# Substitutions in a nanobody against PurS

The target was PurS, a subunit of bacterial phosphoribosylformylglycinamidine synthase.

Target sequence: MARVVVDVMLKPEILDPQGQAVANALPRLGVSGVESVRIGKRIEIDFAGDADLDRAREIADKLLANPVIEDFTVRVSDGDA

Starting nanobody, numbered sequentially along the chain: QVQLVESGGGLVQAGGSLKVSCAASGRTIKYMALAWFRQAPGKEREFVSGILFGGFAEYADSVKGRFTISRDNTKNTVSLQMDSLKPEDTAVYYCAAAREYYKDMSPEENYDYWGQGTQVTVSS

In silico complex, binder last:
Amino acid sequence: MARVVVDVMLKPEILDPQGQAVANALPRLGVSGVESVRIGKRIEIDFAGDADLDRAREIADKLLANPVIEDFTVRVSDGDA
Amino acid sequence: QVQLVESGGGLVQAGGSLKVSCAASGRTIKYMALAWFRQAPGKEREFVSGILFGGFAEYADSVKGRFTISRDNTKNTVSLQMDSLKPEDTAVYYCAAAREYYKDMSPEENYDYWGQGTQVTVSS
């Protein structure tokens, strides 16, 4: 069994309303010093055999990320194996 | 946790060929993106070539058509075949490895592990 992790984040130049709302709420909770919050998706893909990073990249590119506004990265969950 | 050791550097005349190799230990490079960077005296380290897990390779414009990157996951090595060498190719060549796929292979900050370098000198 091998797990591939795909992280999807908005590109830096794209406004993140959810992250902004979180950041704006932090002072009421007594949290200071936070300049920004950005929120993304972590997708876990489990392969029966060896990790197929090319397949995972294809899935991310076609189905998981909007290439106009988002970036993604792909790694093996136990990237040390 | 991954140690990278370059070898194969040396002195070669312009127009000649040289192959540098990078052996990894500690972990398999099977799931890693691999790259060669180089640094000439007094210059910033620059991207030379990279190769993804599935064998897709990229090259800096200055080396396209002359250099060939390859990987051997069984031997846990990455190699750079350098043909038609020029004096401006003289540099310390560094092997690098990344645990994550990044669309752009050229930024140094994308790489988690680095070798100590091997000197390549191209005489005129």

All structures and binding outcomes described here were computed rather than measured.

## Y101V and K103R

With Y101V and K103R together in CDR3, predicted affinity improved over the starting design, which had no reliable binding pose. The binder's V101 lay against target R57 and hydrogen bonded, backbone to backbone, with the strand residue V74.

The binder's R103 formed salt bridges with target D61 and D71 and packed against D61, P67 and F72, despite the like charge of K11 nearby. It also hydrogen bonded to the backbone of target E70 and, through its own backbone, to R57. Arginine's broad guanidinium group can serve several partners at once, which plausibly suited this acidic site, although neither substitution could be credited alone. This variant became the current lead.

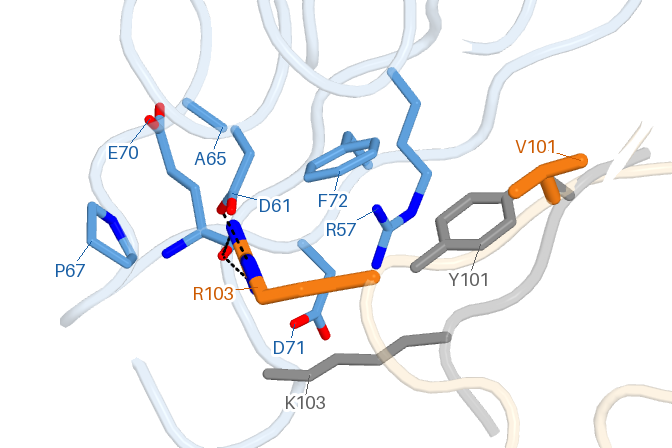
K103R and Y101V near target R57, D61, D71 and F72, with old side chains in gray, new ones in orange and target residues in blue. These views use one predicted model apiece and draw its polar contacts as dashes; the text follows the consensus of the predictions, so the two can differ.

## R27Q

The R27Q variant was predicted to bind about as well as the current lead. Neither arginine nor glutamine at this CDR1 position kept a steady contact with the target, so removing the charge apparently cost little at this stage. R27 was retained.

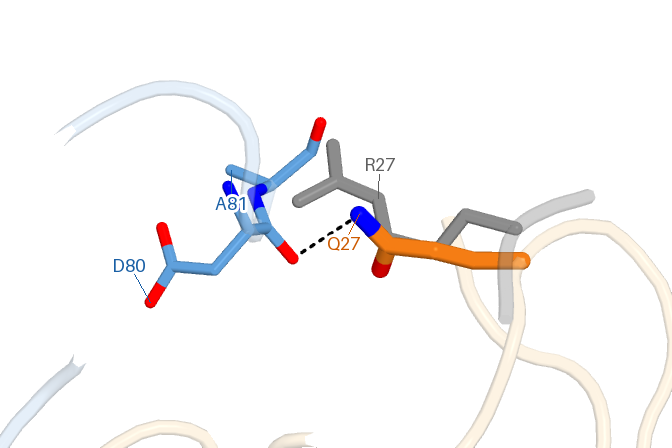
R27Q with target D80 and A81.

## R103Y

When R103Y modified CDR3, predicted affinity fell sharply. Arginine had bridged target D61 and D71, whereas the tyrosine variant could not be placed on the target with confidence. Tyrosine can pack and donate a hydrogen bond, but it probably could not replace a positive charge between acidic side chains. The current lead kept R103.

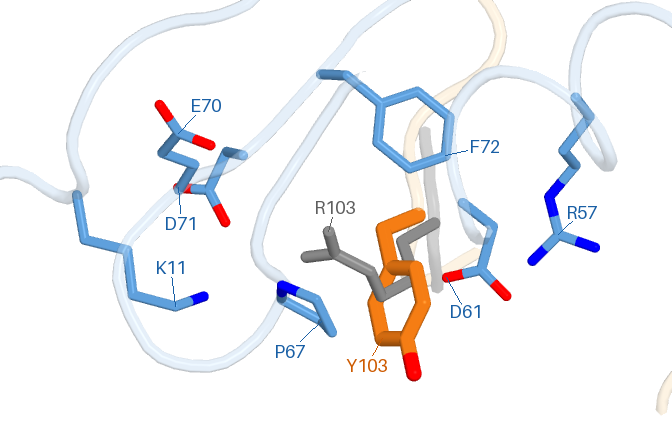
R103Y with target K11, D61, D71 and F72.

## Y102D

For the Y102D variant, computed affinity declined. The CDR3 tyrosine had rested against T73 on a target strand, and with aspartate no dependable pose emerged. A short, charged side chain offers little packing surface, and it may also have been unwelcome near the target's acidic residues. Y102 stayed.

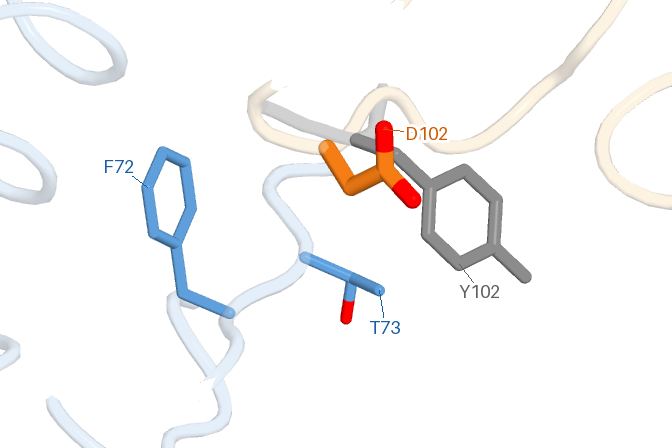
Y102D with target F72 and T73.

## E100L

Against PurS, E100L made for a better predicted binder. The CDR3 glutamate had packed against target T73 and R75 and formed a salt bridge with R75, but it also sat near the like charge of target D7. Leucine preserved the packing while giving up both the attraction and the repulsion. Elsewhere, the binder's F53 lost its packing against target L53.

A salt bridge is not automatically a net gain, because charged groups must shed water to form it. Here a nonpolar side chain apparently served better, and the variant became the current lead.

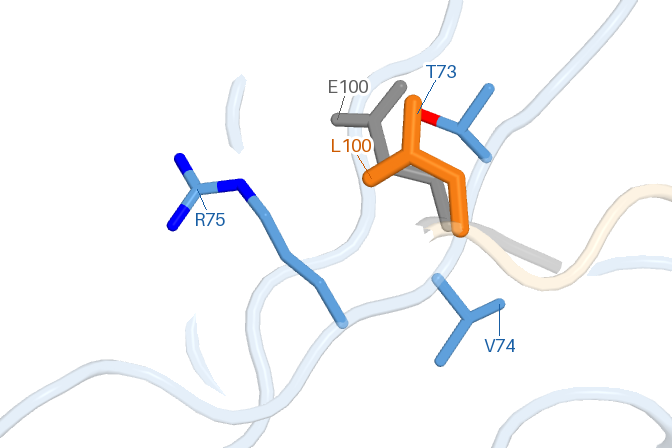
E100L with target T73, V74 and R75.

## K30R and R103K

Modeled together, K30R in CDR1 and R103K in CDR3 appeared to impair binding severely. The binder's K30 had formed a salt bridge with target D50, and R103 with D61 and D71, but the variant had no convincing pose. Both exchanges preserved charge, which suggested that side-chain shape and hydrogen-bonding geometry mattered at one or both sites. Neither was kept.

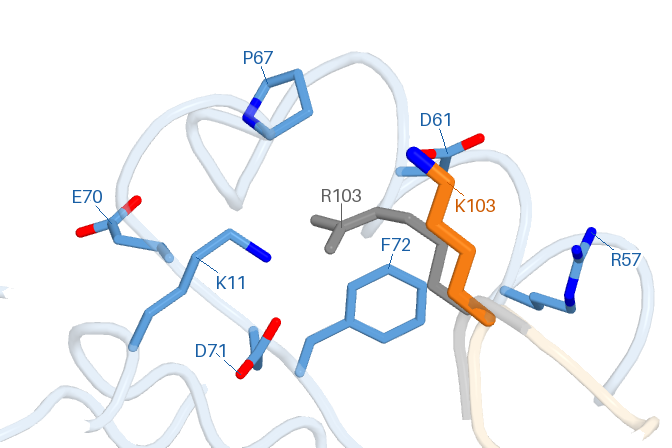
R103K with target D61, E70, D71 and F72.

## F53H

With F53H in CDR2, predicted affinity improved over the current lead. Phenylalanine had only grazed target D50 and D54, whereas histidine hydrogen bonded to D50 and packed against target L53. Its smaller, polar ring probably suited a spot where a carboxylate lay beside a hydrophobic side chain. This variant became the current lead.

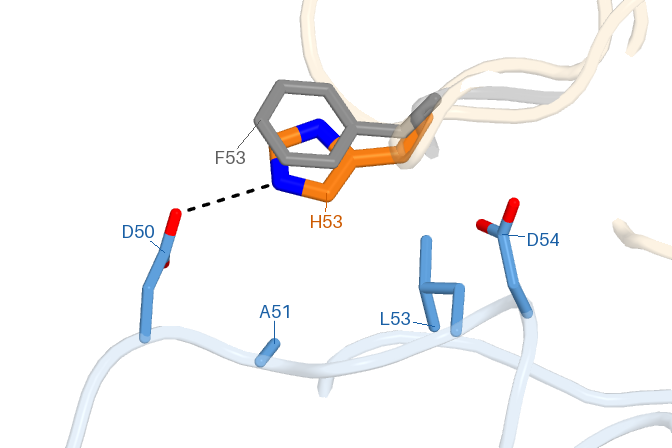
F53H with target D50, A51, L53 and D54.

## G55H and R103K

The variant carrying G55H and R103K was expected to bind far less avidly than the current lead. In CDR2, H55 kept glycine's backbone hydrogen bond to target D54. In CDR3, K103 still reached target R57, D61 and F72, but lacked arginine's salt bridge to D71, hydrogen bond to E70 and packing against P67.

The binder's H53 also traded its hydrogen bond to target D50 for one to the A51 backbone, and F56 gained packing against target R57. Lysine's reduced network was a plausible cause of the drop, though G55H could have contributed. Both substitutions were discarded.

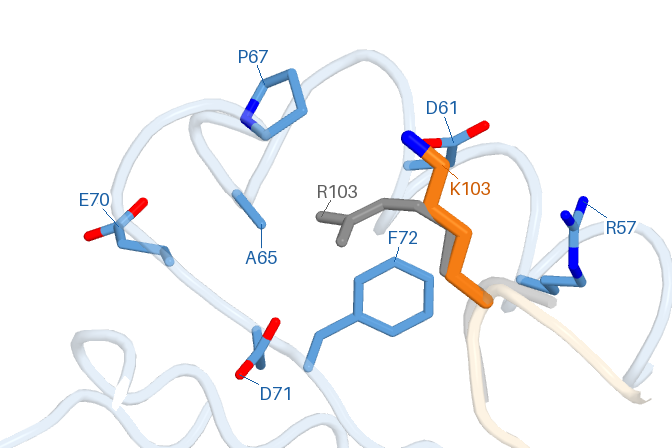
R103K with target R57, D61, P67, D71 and F72.

## T28E and F56Y

When T28E and F56Y were introduced, predicted affinity held steady. In CDR1, T28 had only brushed target A81, and glutamate found no lasting partner. In CDR2, Y56 kept phenylalanine's contacts with target D54 and added packing and a hydrogen bond with R57.

Meanwhile, the binder's Y31 stopped packing against target D50, and H53 lost its contacts with D50 and L53. Gains and losses may have canceled, and the current lead was unchanged.

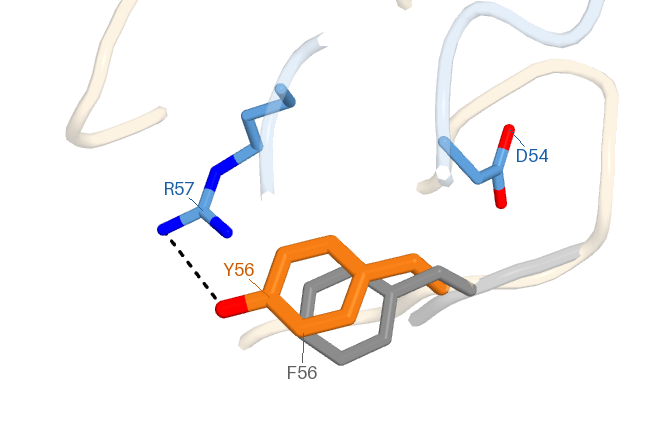
F56Y with target D54 and R57.

## G54A and V101L

For the G54A and V101L variant, computed affinity declined steeply. In CDR2, A54 kept the backbone hydrogen bond to target D54 and added packing against it. In CDR3, L101 retained valine's contacts with target V74 but packed against L53 instead of R57.

The binder's H53 and Y102 gained backbone hydrogen bonds to target D54 and R57, respectively, while H53 lost its bond to D50 and F56 its packing against D54. Either larger side chain might have disturbed the fit, and neither was carried forward.

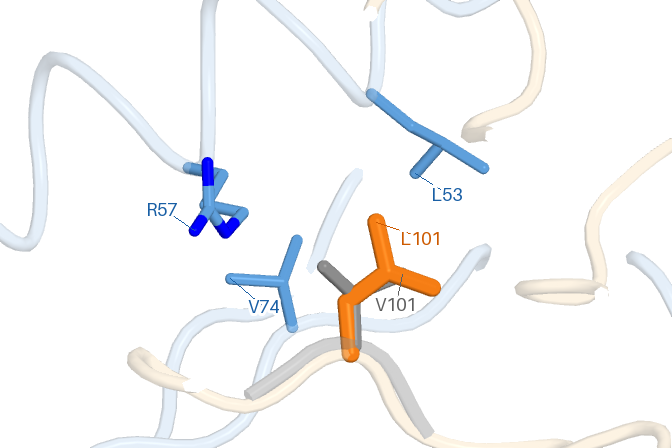
V101L with target L53, R57 and V74.

## T28I and V101M

Together, T28I and V101M made for a much worse predicted binder. In CDR1, I28 packed against target D80 and A81, where threonine had made little contact. In CDR3, M101 behaved like leucine, holding target V74 but exchanging R57 for L53.

The binder's K30 lost its salt bridge with target D50, and Y31 its packing against D50 and A51. The repeated pattern suggested that compact valine fitted position 101 better than longer side chains, although neither leucine nor methionine was tested alone. The current lead stood.

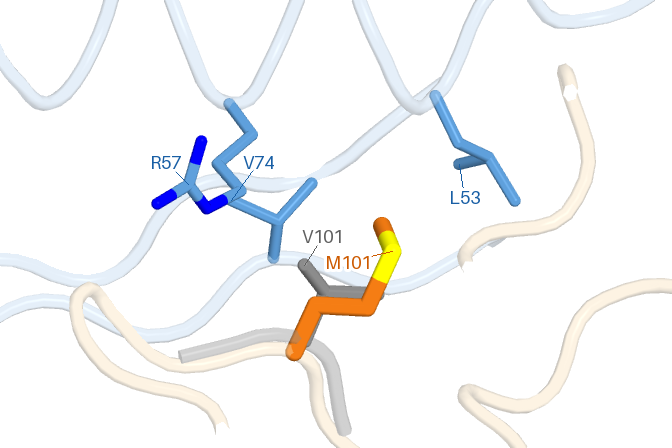
V101M with target L53, R57 and V74.

## R103F

The model of R103F indicated greatly impaired binding. Arginine's network with target D61, E70 and D71 gave way to a complex with no trustworthy pose. As with tyrosine, an uncharged ring apparently could not satisfy this acidic site, despite the nonpolar surface of target P67 and F72. R103 remained.

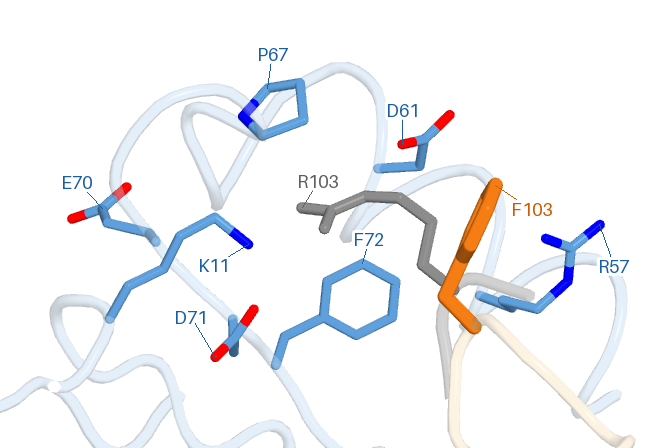
R103F with target D61, P67, D71 and F72.

## V101P

With V101P, predicted affinity was greatly diminished relative to the current lead. Valine had packed against target R57 and V74 and paired with the V74 backbone, while the proline variant yielded no reliable pose. Proline lacks an amide hydrogen and restricts backbone shape, either of which could have disrupted that pairing. V101 was kept.

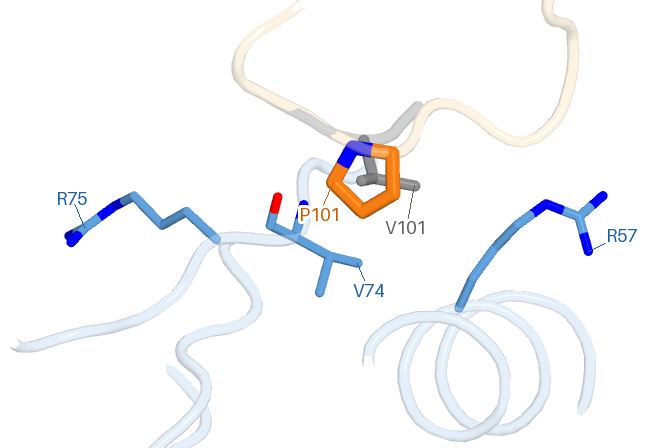
V101P, with the variant laid onto the earlier design's pose, beside target R57, V74 and R75.

## L52G

The L52G variant was predicted to bind less avidly than the current lead. The CDR2 leucine had packed against target D54, which glycine scarcely reached. The neighboring H53 lost its hydrogen bond to target D50 and gained a backbone one to D54. Removing the side chain probably cost packing and loosened the loop, and L52 was retained.

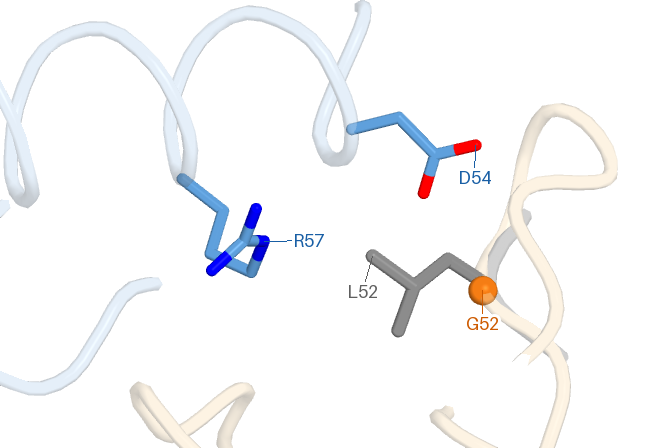
L52G with target D54 and R57.

## F56I and R99L

When F56I and R99L modified the binder, predicted affinity fell. In CDR2, I56 kept phenylalanine's packing and backbone hydrogen bond with target D54. In CDR3, R99 had only skimmed target R75 and D80, and leucine made no steady contact. The binder's H53 and Y102 even gained backbone hydrogen bonds to target D54 and R57, so the contacts did not explain the decline. Neither substitution was adopted.

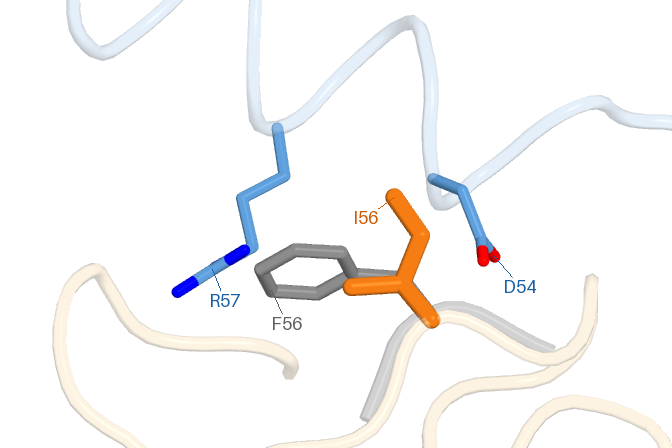
F56I with target D54 and R57.

## R99K

For the R99K variant, computed affinity held steady. Arginine's contacts with target R75 and D80 had been marginal, and lysine made no persistent ones, consistent with a peripheral CDR3 position that tolerated either basic residue. The current lead kept R99.

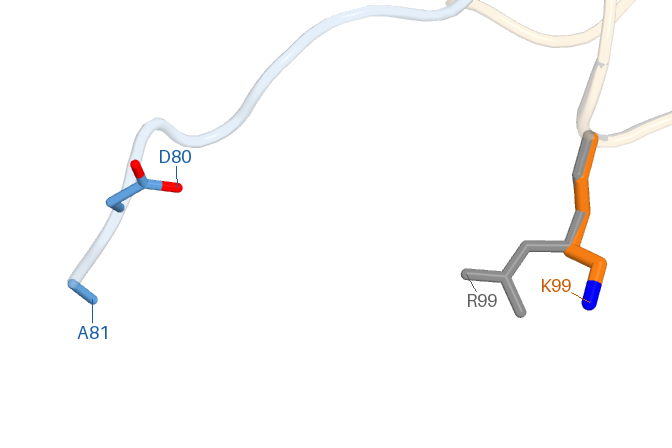
R99K with target D80 and A81.

## The final design and what PurS favored

The best design overall carried F53H, E100L, Y101V and K103R. It was predicted to bind far better than the starting nanobody, with a confidently modeled interface.

Final sequence: QVQLVESGGGLVQAGGSLKVSCAASGRTIKYMALAWFRQAPGKEREFVSGILHGGFAEYADSVKGRFTISRDNTKNTVSLQMDSLKPEDTAVYYCAAARLVYRDMSPEENYDYWGQGTQVTVSS

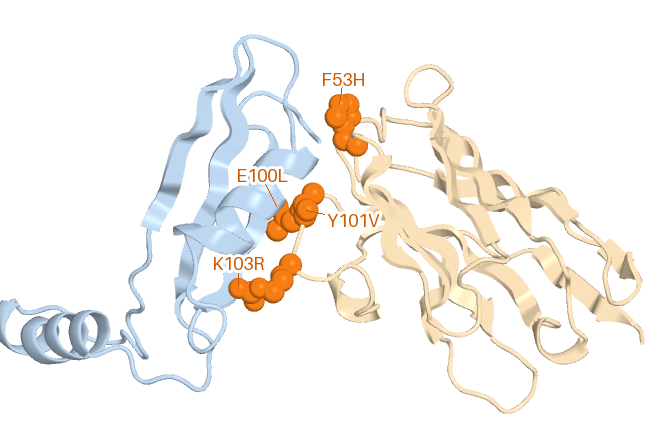
The final complex, with the target in pale blue, the binder in pale orange and side chains that differ from the start as orange spheres.

The predictions favored an interface centered on CDR3. Arginine suited binder position 103, where it joined target D61, D71 and the E70 backbone. Along the target strand, the preferred residues were nonpolar leucine at 100 against T73 and R75, compact valine at 101 paired with V74, and tyrosine at 102 against T73.

In CDR2, the predictions favored leucine at 52 for packing against target D54 and a polar histidine at 53 beside D50 and L53. The backbones of binder G54, G55 and F56 hydrogen bonded to target D54. In CDR1, K30 and Y31 engaged target D50, with Y31 also packing against A51, L53 and V76. Binder R27 formed a salt bridge with target D80 in the final model, although glutamine had been tolerated there earlier.

The predictions argued against aromatic residues at 103, proline at 101, acidic residues at 100 or 102, and glycine at 52. Lysine at 103, longer side chains at 101 and replacements for the glycines at 54 and 55 also appeared unfavorable, with less certainty because each was tested only alongside another substitution.